# Fitting a minibinder to a Ruminococcus transglutaminase domain

A tyrosine at the end of a target helix is the landmark of this site, offering a binder both an aromatic ring and hydrogen-bonding groups. It belongs to a transglutaminase domain-containing protein from an unclassified Ruminococcus, and the sequence shown may be a single domain. All structures and outcomes here come from computation, with nothing measured at the bench.

Target: MRYSYVKDYHNYVSDDNNHKLVKQLADEIKSLCDQCGYGESETIRETANFVQSIEYVDDMTSTGYTDFPKYPLETLYDQCGDCEDSSILLGALLKELGYGCIFIELPEHVAIGVKATEDAPGTYYDYNGSHYLYIETTNSGWDIGTLPDDFNEEKAKIYDVW

Starting binder, 68 residues: DPEDFFLEAMEKLLEEAEEAFEDDDDVSDSDRIIFKLIEALLDFYEENEEDFEDFYEERMERHERRRQ

This is the structural model for those sequences.
């Protein structure tokens, strides 16, 4: 089944075929973070770090002819993807870890927002009475709460991850 | 074969990480975690190899249907 609109991306996250791998990976993230004495903020950071480390590849440079997002299993198998692929993967991992999150759609771009306290620093979005910090899911080095300058003052559309 | 390419790429990443650890006694916690997750992925795909061949065939069939 394929879905090209962000409003339908929750179907990639909730797909049963990916669950075994995503759950196992999320459990490993939690275990490693617990061994470091990490709390929620650090665990979210390390989850984002992992997803950000996956190589960014535009659809035109992959061997596929598809114009739809990848399932988490596909992104992990290919070890590459674009912003929609990495956002879906991060959303799936955060869901398994028990952290609230949203999809944030910007002009020709999509990212993740993770539920945080209202005093958490950074770019945030309010959705259904909760506060979400922006996470850029592509490329290493983006801090939680940092919005790329290209999107300053752009309006965002918000969607459920699951 | 896409599965063979994936396994070769992951083994190369693990080899590079092992060399970095040998040259630096104090690898960051973040790098260590990423390395461990890559190991877990490789183990998972190797132990479930047959499942991923079926998955990959289905993915390729979806792409072929779109082109036709």

The binder's second helix lies across a hydrophobic patch that includes target Leu21, Leu25, Phe50 and Leu76. Both of its helices meet that tyrosine, Tyr77. All mutations are in the binder, and each design is compared with the working design, the best so far.

## Phe44Thr and Tyr56Asn

This design ranks worse. Phe44 covers target Lys20, Leu21 and Gln24, whereas threonine reaches only Leu21. Asn56 hardly meets target Tyr77 and lacks the tyrosine's hydrogen bond to target Asp78. Both shorter side chains probably bury less surface, and either could be responsible.

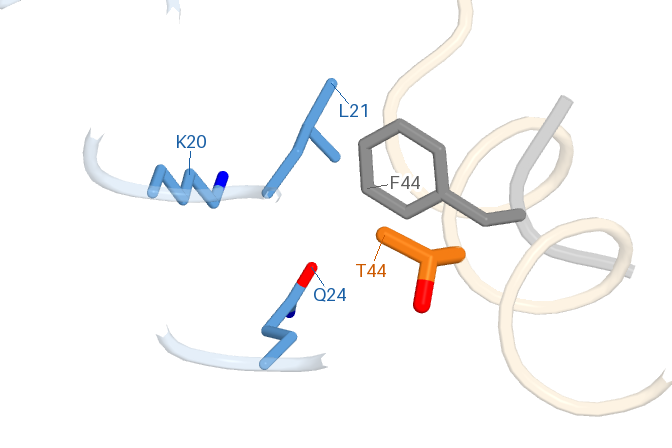
Phe44Thr beside target Lys20, Leu21 and Gln24, with the old side chain gray, the new one orange and target residues blue. Here and below, any dashes link polar atoms that lie close in one sampled model; only those that persist from model to model count as bonds in the text.

## Glu19Asp and Asp29Lys

Computed binding stays about level, and neither mutation is kept. Position 19 makes no lasting contact, and position 29 only grazes target Tyr38, plus Cys36 as lysine. Binder Tyr45 loses its hydrogen bonds to the target backbone with no evident cost.

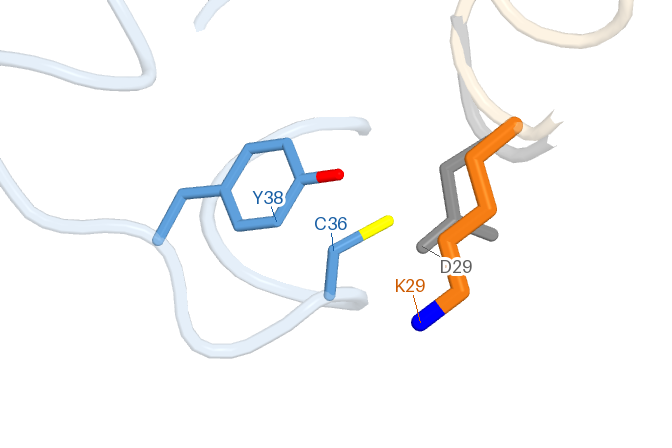
Asp29Lys near target Cys36 and Tyr38.

## Ala40Gly and Arg66Ala

The ranking is essentially unchanged, and the working design stands. Gly40 gives up a faint contact with target Glu28, while Ala66 loses a salt bridge to target Asp67 and packing against Phe68. An exposed salt bridge competes with water, which may explain why this one seems dispensable.

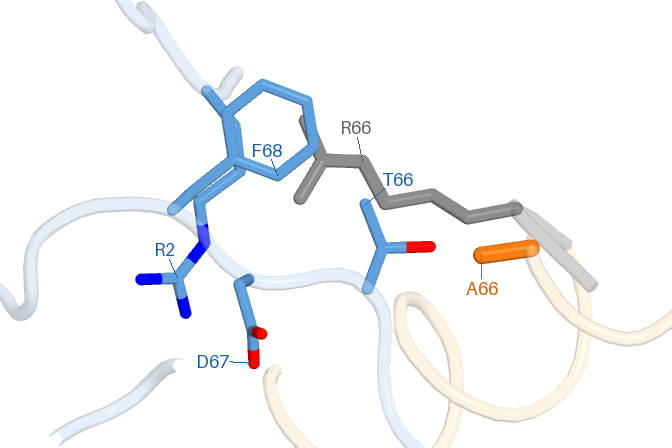
Arg66Ala with target Asp67 and Phe68.

## Leu41Lys and Tyr56Arg

This pair ranks far worse, and the binder cannot be placed reliably. Leu41 normally nestles among target Leu21, Leu25, Phe50 and Leu76, where burying a charge would likely be costly. Tyr56's contacts with target Tyr77 and Asp78 are also at stake, so lysine cannot take all the blame.

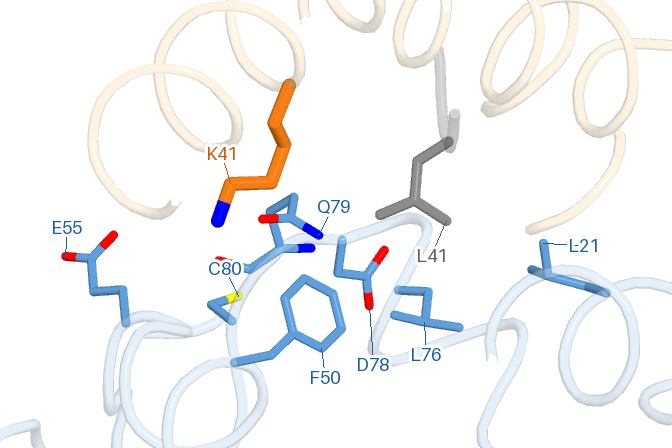
Leu41Lys, overlaid on the earlier pose, among target Leu21, Phe50 and Leu76.

## Phe44Ile and Phe55Met

Computed binding goes up, and this becomes the working design. Ile44 keeps target Leu21 and Gln24 but trades Lys20 for Leu25, moving toward the hydrophobic patch. Met55 retains target Leu73 and Glu74 and adds Tyr77. Aliphatic chains may fit these surfaces better than flat rings, though the two contributions cannot be separated.

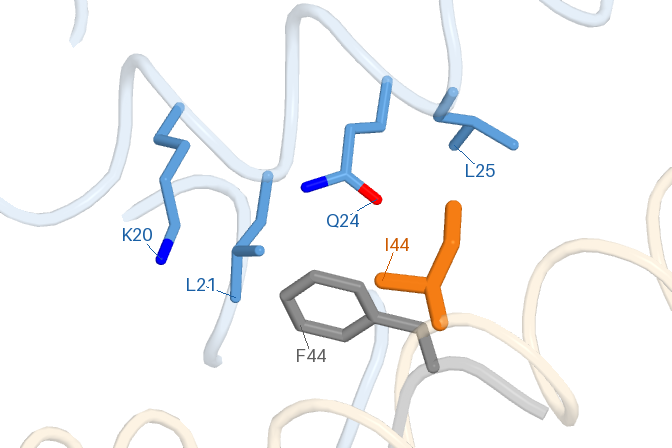
Phe44Ile with target Lys20, Leu21, Gln24 and Leu25.

## Glu58Ala and Arg59Leu

The design ranks lower. Ala58 loses only a glancing contact with target Asn17. Leu59 rests against target Tyr71, Leu73 and Glu74, but cannot form arginine's salt bridges to Glu74 and Asp78. Removing a positive charge beside these acids is the likelier cause.

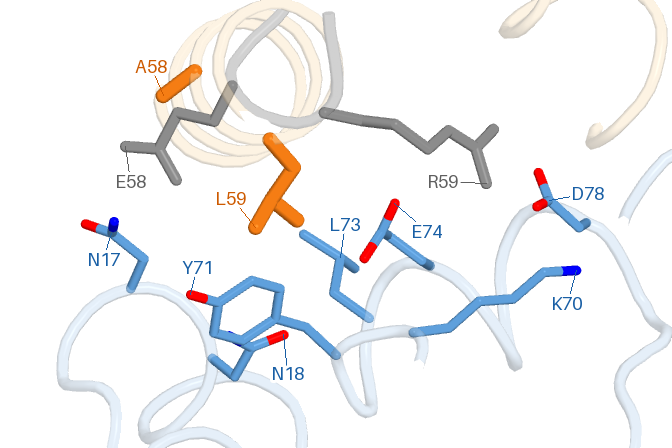
Arg59Leu and Glu58Ala near target Asn17, Tyr71, Leu73, Glu74 and Asp78.

## Met10Ile and Glu58Arg

This design ranks higher, and both mutations carry forward. Ile10 lies against target Gln79 just as methionine does. Arg58 makes fuller contact with target Asn17 than glutamate, and binder Ile34 picks up target Ser53. Better packing may help, but neither mutation is tested alone.

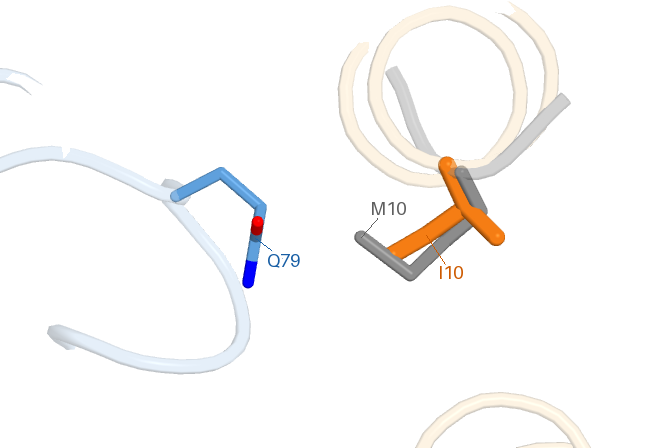
Met10Ile beside target Gln79.

## Arg59Lys

On its own, this mutation ranks better, and it joins the working design. Lysine keeps the salt bridge to target Asp78 and the packing against Glu74, while losing the salt bridge to Glu74. Arginine's close approach to the like-charged target Lys70 is absent from this model. Repulsion may be eased, although lysine also comes near Lys70 in a later model, so the explanation is tentative.

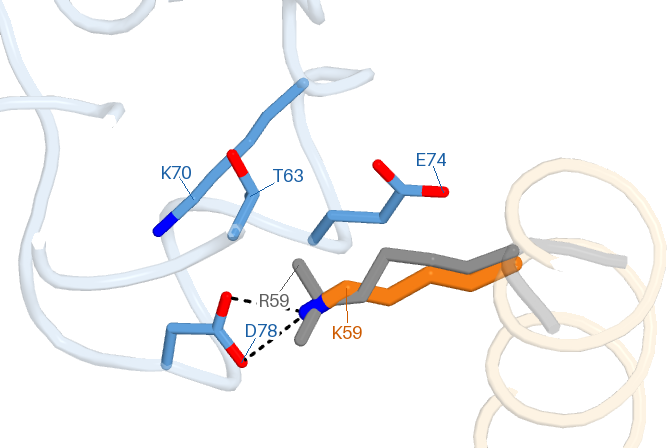
Arg59Lys among target Lys70, Glu74 and Asp78.

## Leu37Phe and Ala40Leu

Computed binding goes down. Phe37 keeps target Ile29, Leu32 and Phe50, and exchanges Glu28 for Cys33 and Glu46. Leu40 extends beyond target Glu28 to Ile29. Farther along the helix, binder Ile44 loses target Leu21 and binder Asn48 loses its hydrogen bond to target Lys20, suggesting that the added bulk unsettles the fit.

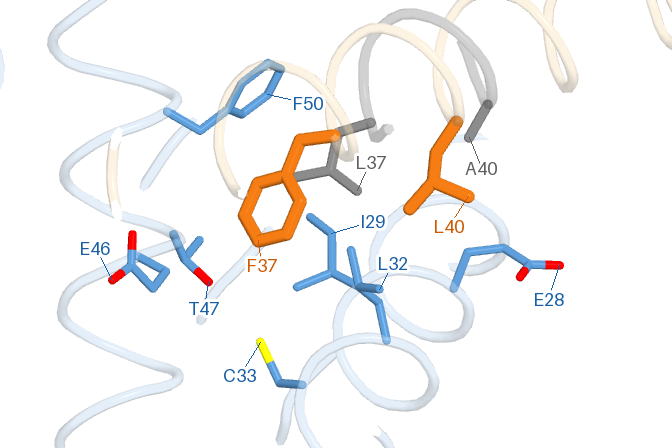
Leu37Phe and Ala40Leu against target Glu28, Ile29, Leu32, Cys33, Glu46 and Phe50.

## Phe52Trp

Tryptophan ranks worse than phenylalanine here. It keeps target Leu21 and Tyr77 and adds Leu73 and Leu76, so the contacts alone do not explain the result. The larger ring may be crowded.

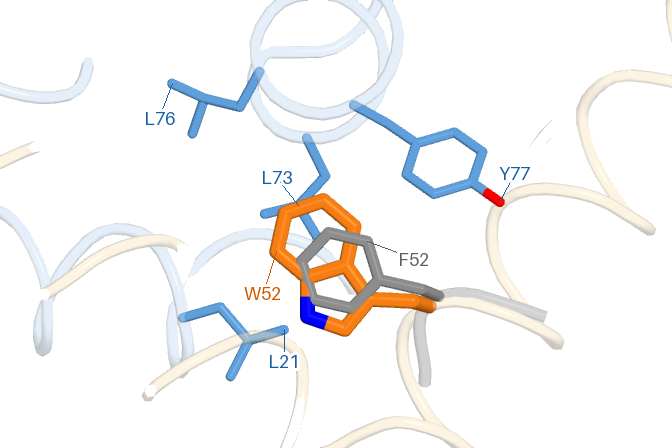
Phe52Trp among target Leu21, Leu73, Leu76 and Tyr77.

## Leu13Arg and Ala17Tyr

The pair ranks higher and is adopted. Leu13 only brushes target Gln79, while arginine hydrogen-bonds to Gln79 and to both the side chain and backbone of target Ser53. Tyr17 just reaches Ser53, where alanine makes no steady contact. A long hydrogen-bond donor suits this polar edge, making Arg13 the more plausible contributor.

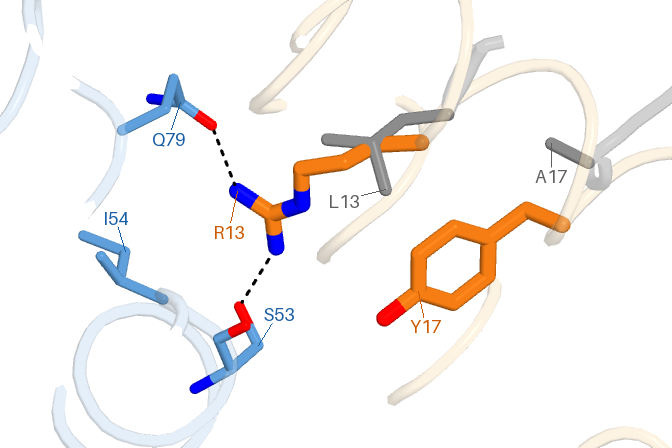
Leu13Arg and Ala17Tyr beside target Ser53, Ile54 and Gln79.

## Ala9Phe and Arg62Ala

Computed binding goes down sharply. Ala62 loses arginine's salt bridge to target Glu74 and its packing against Tyr71. Phe9 meets target Gln79 as alanine does, but binder Phe6 loses its own contact there. The missing charge, crowding around Gln79, or both could account for the drop.

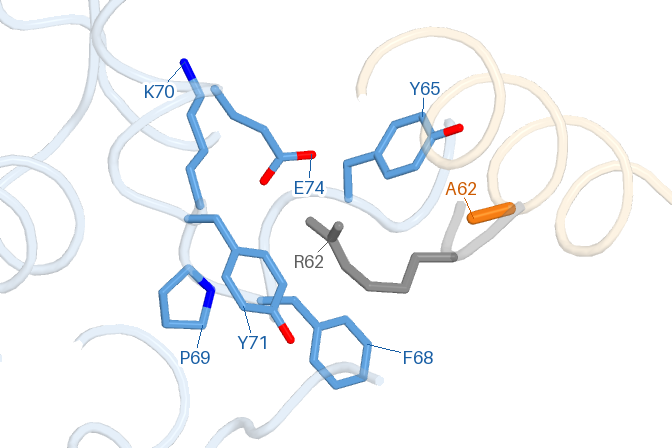
Arg62Ala with target Phe68, Tyr71 and Glu74.

## Phe6Asn and Arg66Ser

This design ranks lower. Phe6 lies against target Tyr77 and Gln79, whereas Asn6 offers only a backbone hydrogen bond to Tyr77, and the first helix's contacts rearrange. Ser66 leaves target Phe68 and hydrogen-bonds to Asp67. Since the earlier design with Ala66 holds level, losing the Phe6 ring is the stronger suspect.

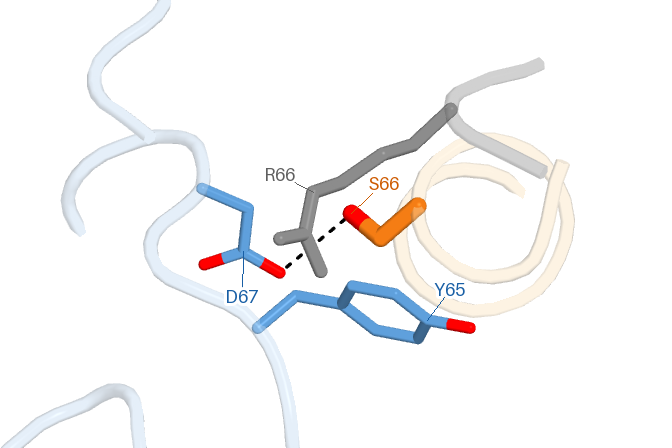
Arg66Ser near target Tyr65 and Asp67, with the old binder overlaid on the new pose.

## Phe5Glu and His63Phe

The design ranks about the same and is set aside. Position 5 has no persistent target contact with either side chain. Phe63 leans on target Phe68 as histidine does, so one ring appears to serve as well as the other.

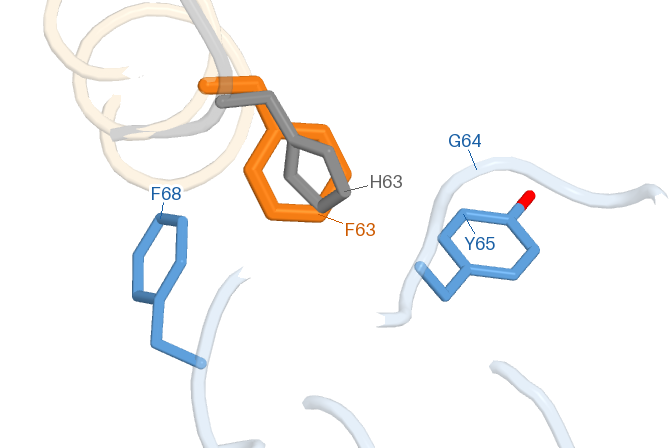
His63Phe beside target Tyr65 and Phe68.

## Ile44Tyr and Met55Trp

These mutations rank worse. Tyr44 gives up target Leu25 for Lys20, restoring the original phenylalanine's pattern. Trp55 adds target Asp78 to methionine's contacts, while binder Pro2 and Glu3 lose their hold on target Tyr77. Together with the earlier gain from Ile44 and Met55, this suggests that rings fit poorly at one or both positions.

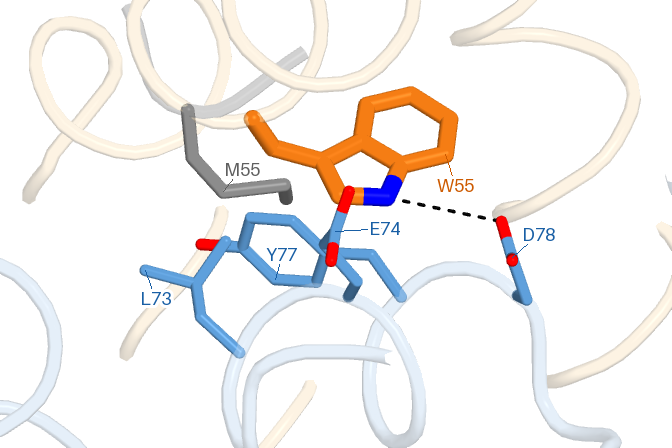
Met55Trp against target Leu73, Glu74, Tyr77 and Asp78.

## Phe5Glu and Ala9Val

Computed binding holds roughly steady, so the working design is retained. Glu5 again stays clear of the target, and Val9 touches target Gln79 much as alanine does. Position 9 seems to tolerate a small increase in size.

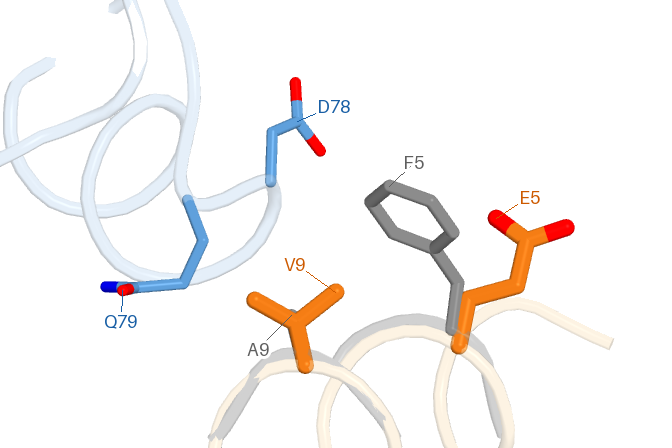
Ala9Val and Phe5Glu near target Asp78 and Gln79.

## The resulting binder

The best design carries Met10Ile, Leu13Arg, Ala17Tyr, Phe44Ile, Phe55Met, Glu58Arg and Arg59Lys. It ranks far better than the start, and its interface is predicted with confidence.

Final binder: DPEDFFLEAIEKRLEEYEEAFEDDDDVSDSDRIIFKLIEALLDIYEENEEDFEDMYERKMERHERRRQ

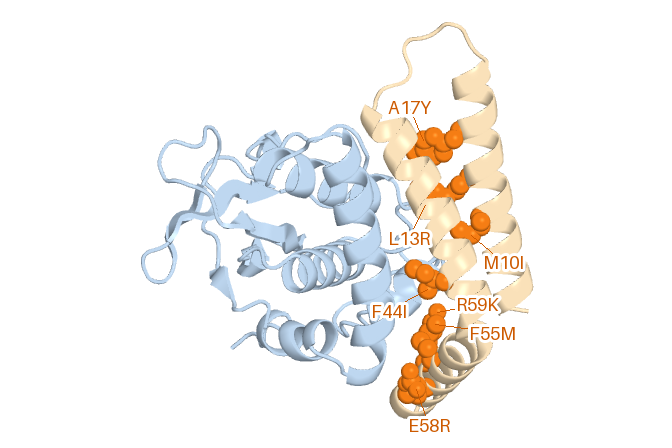
The final complex, with the target pale blue, the binder pale orange and the side chains that differ from the start as orange spheres.

## What this target wants

The predictions favor moderately sized hydrophobic side chains along the binder's second helix: Leu37 against target Ile29, Leu32 and Phe50, Leu41 against Leu76, and Ile44 against Leu21 and Leu25. Around target Tyr77, they favor Phe6, Phe52, Met55 and Tyr56 on the binder.

At the polar edges, the preferred designs place binder Lys59 by target Asp78, binder Arg62 by target Glu74, and binder Arg13 between target Ser53 and Gln79. Binder positions 5, 19, 29, 63 and 66 look more permissive.

The predictions argue against a charge at binder position 41, short polar replacements at 6, 44 and 56, and removing the positive charge at 59 or 62. Extra bulk at 37, 40, 52 or 55, or a ring at 9 or 44, also appears in lower-ranking designs. Most of these inferences rest on paired mutations, and only Arg59Lys and Phe52Trp are isolated.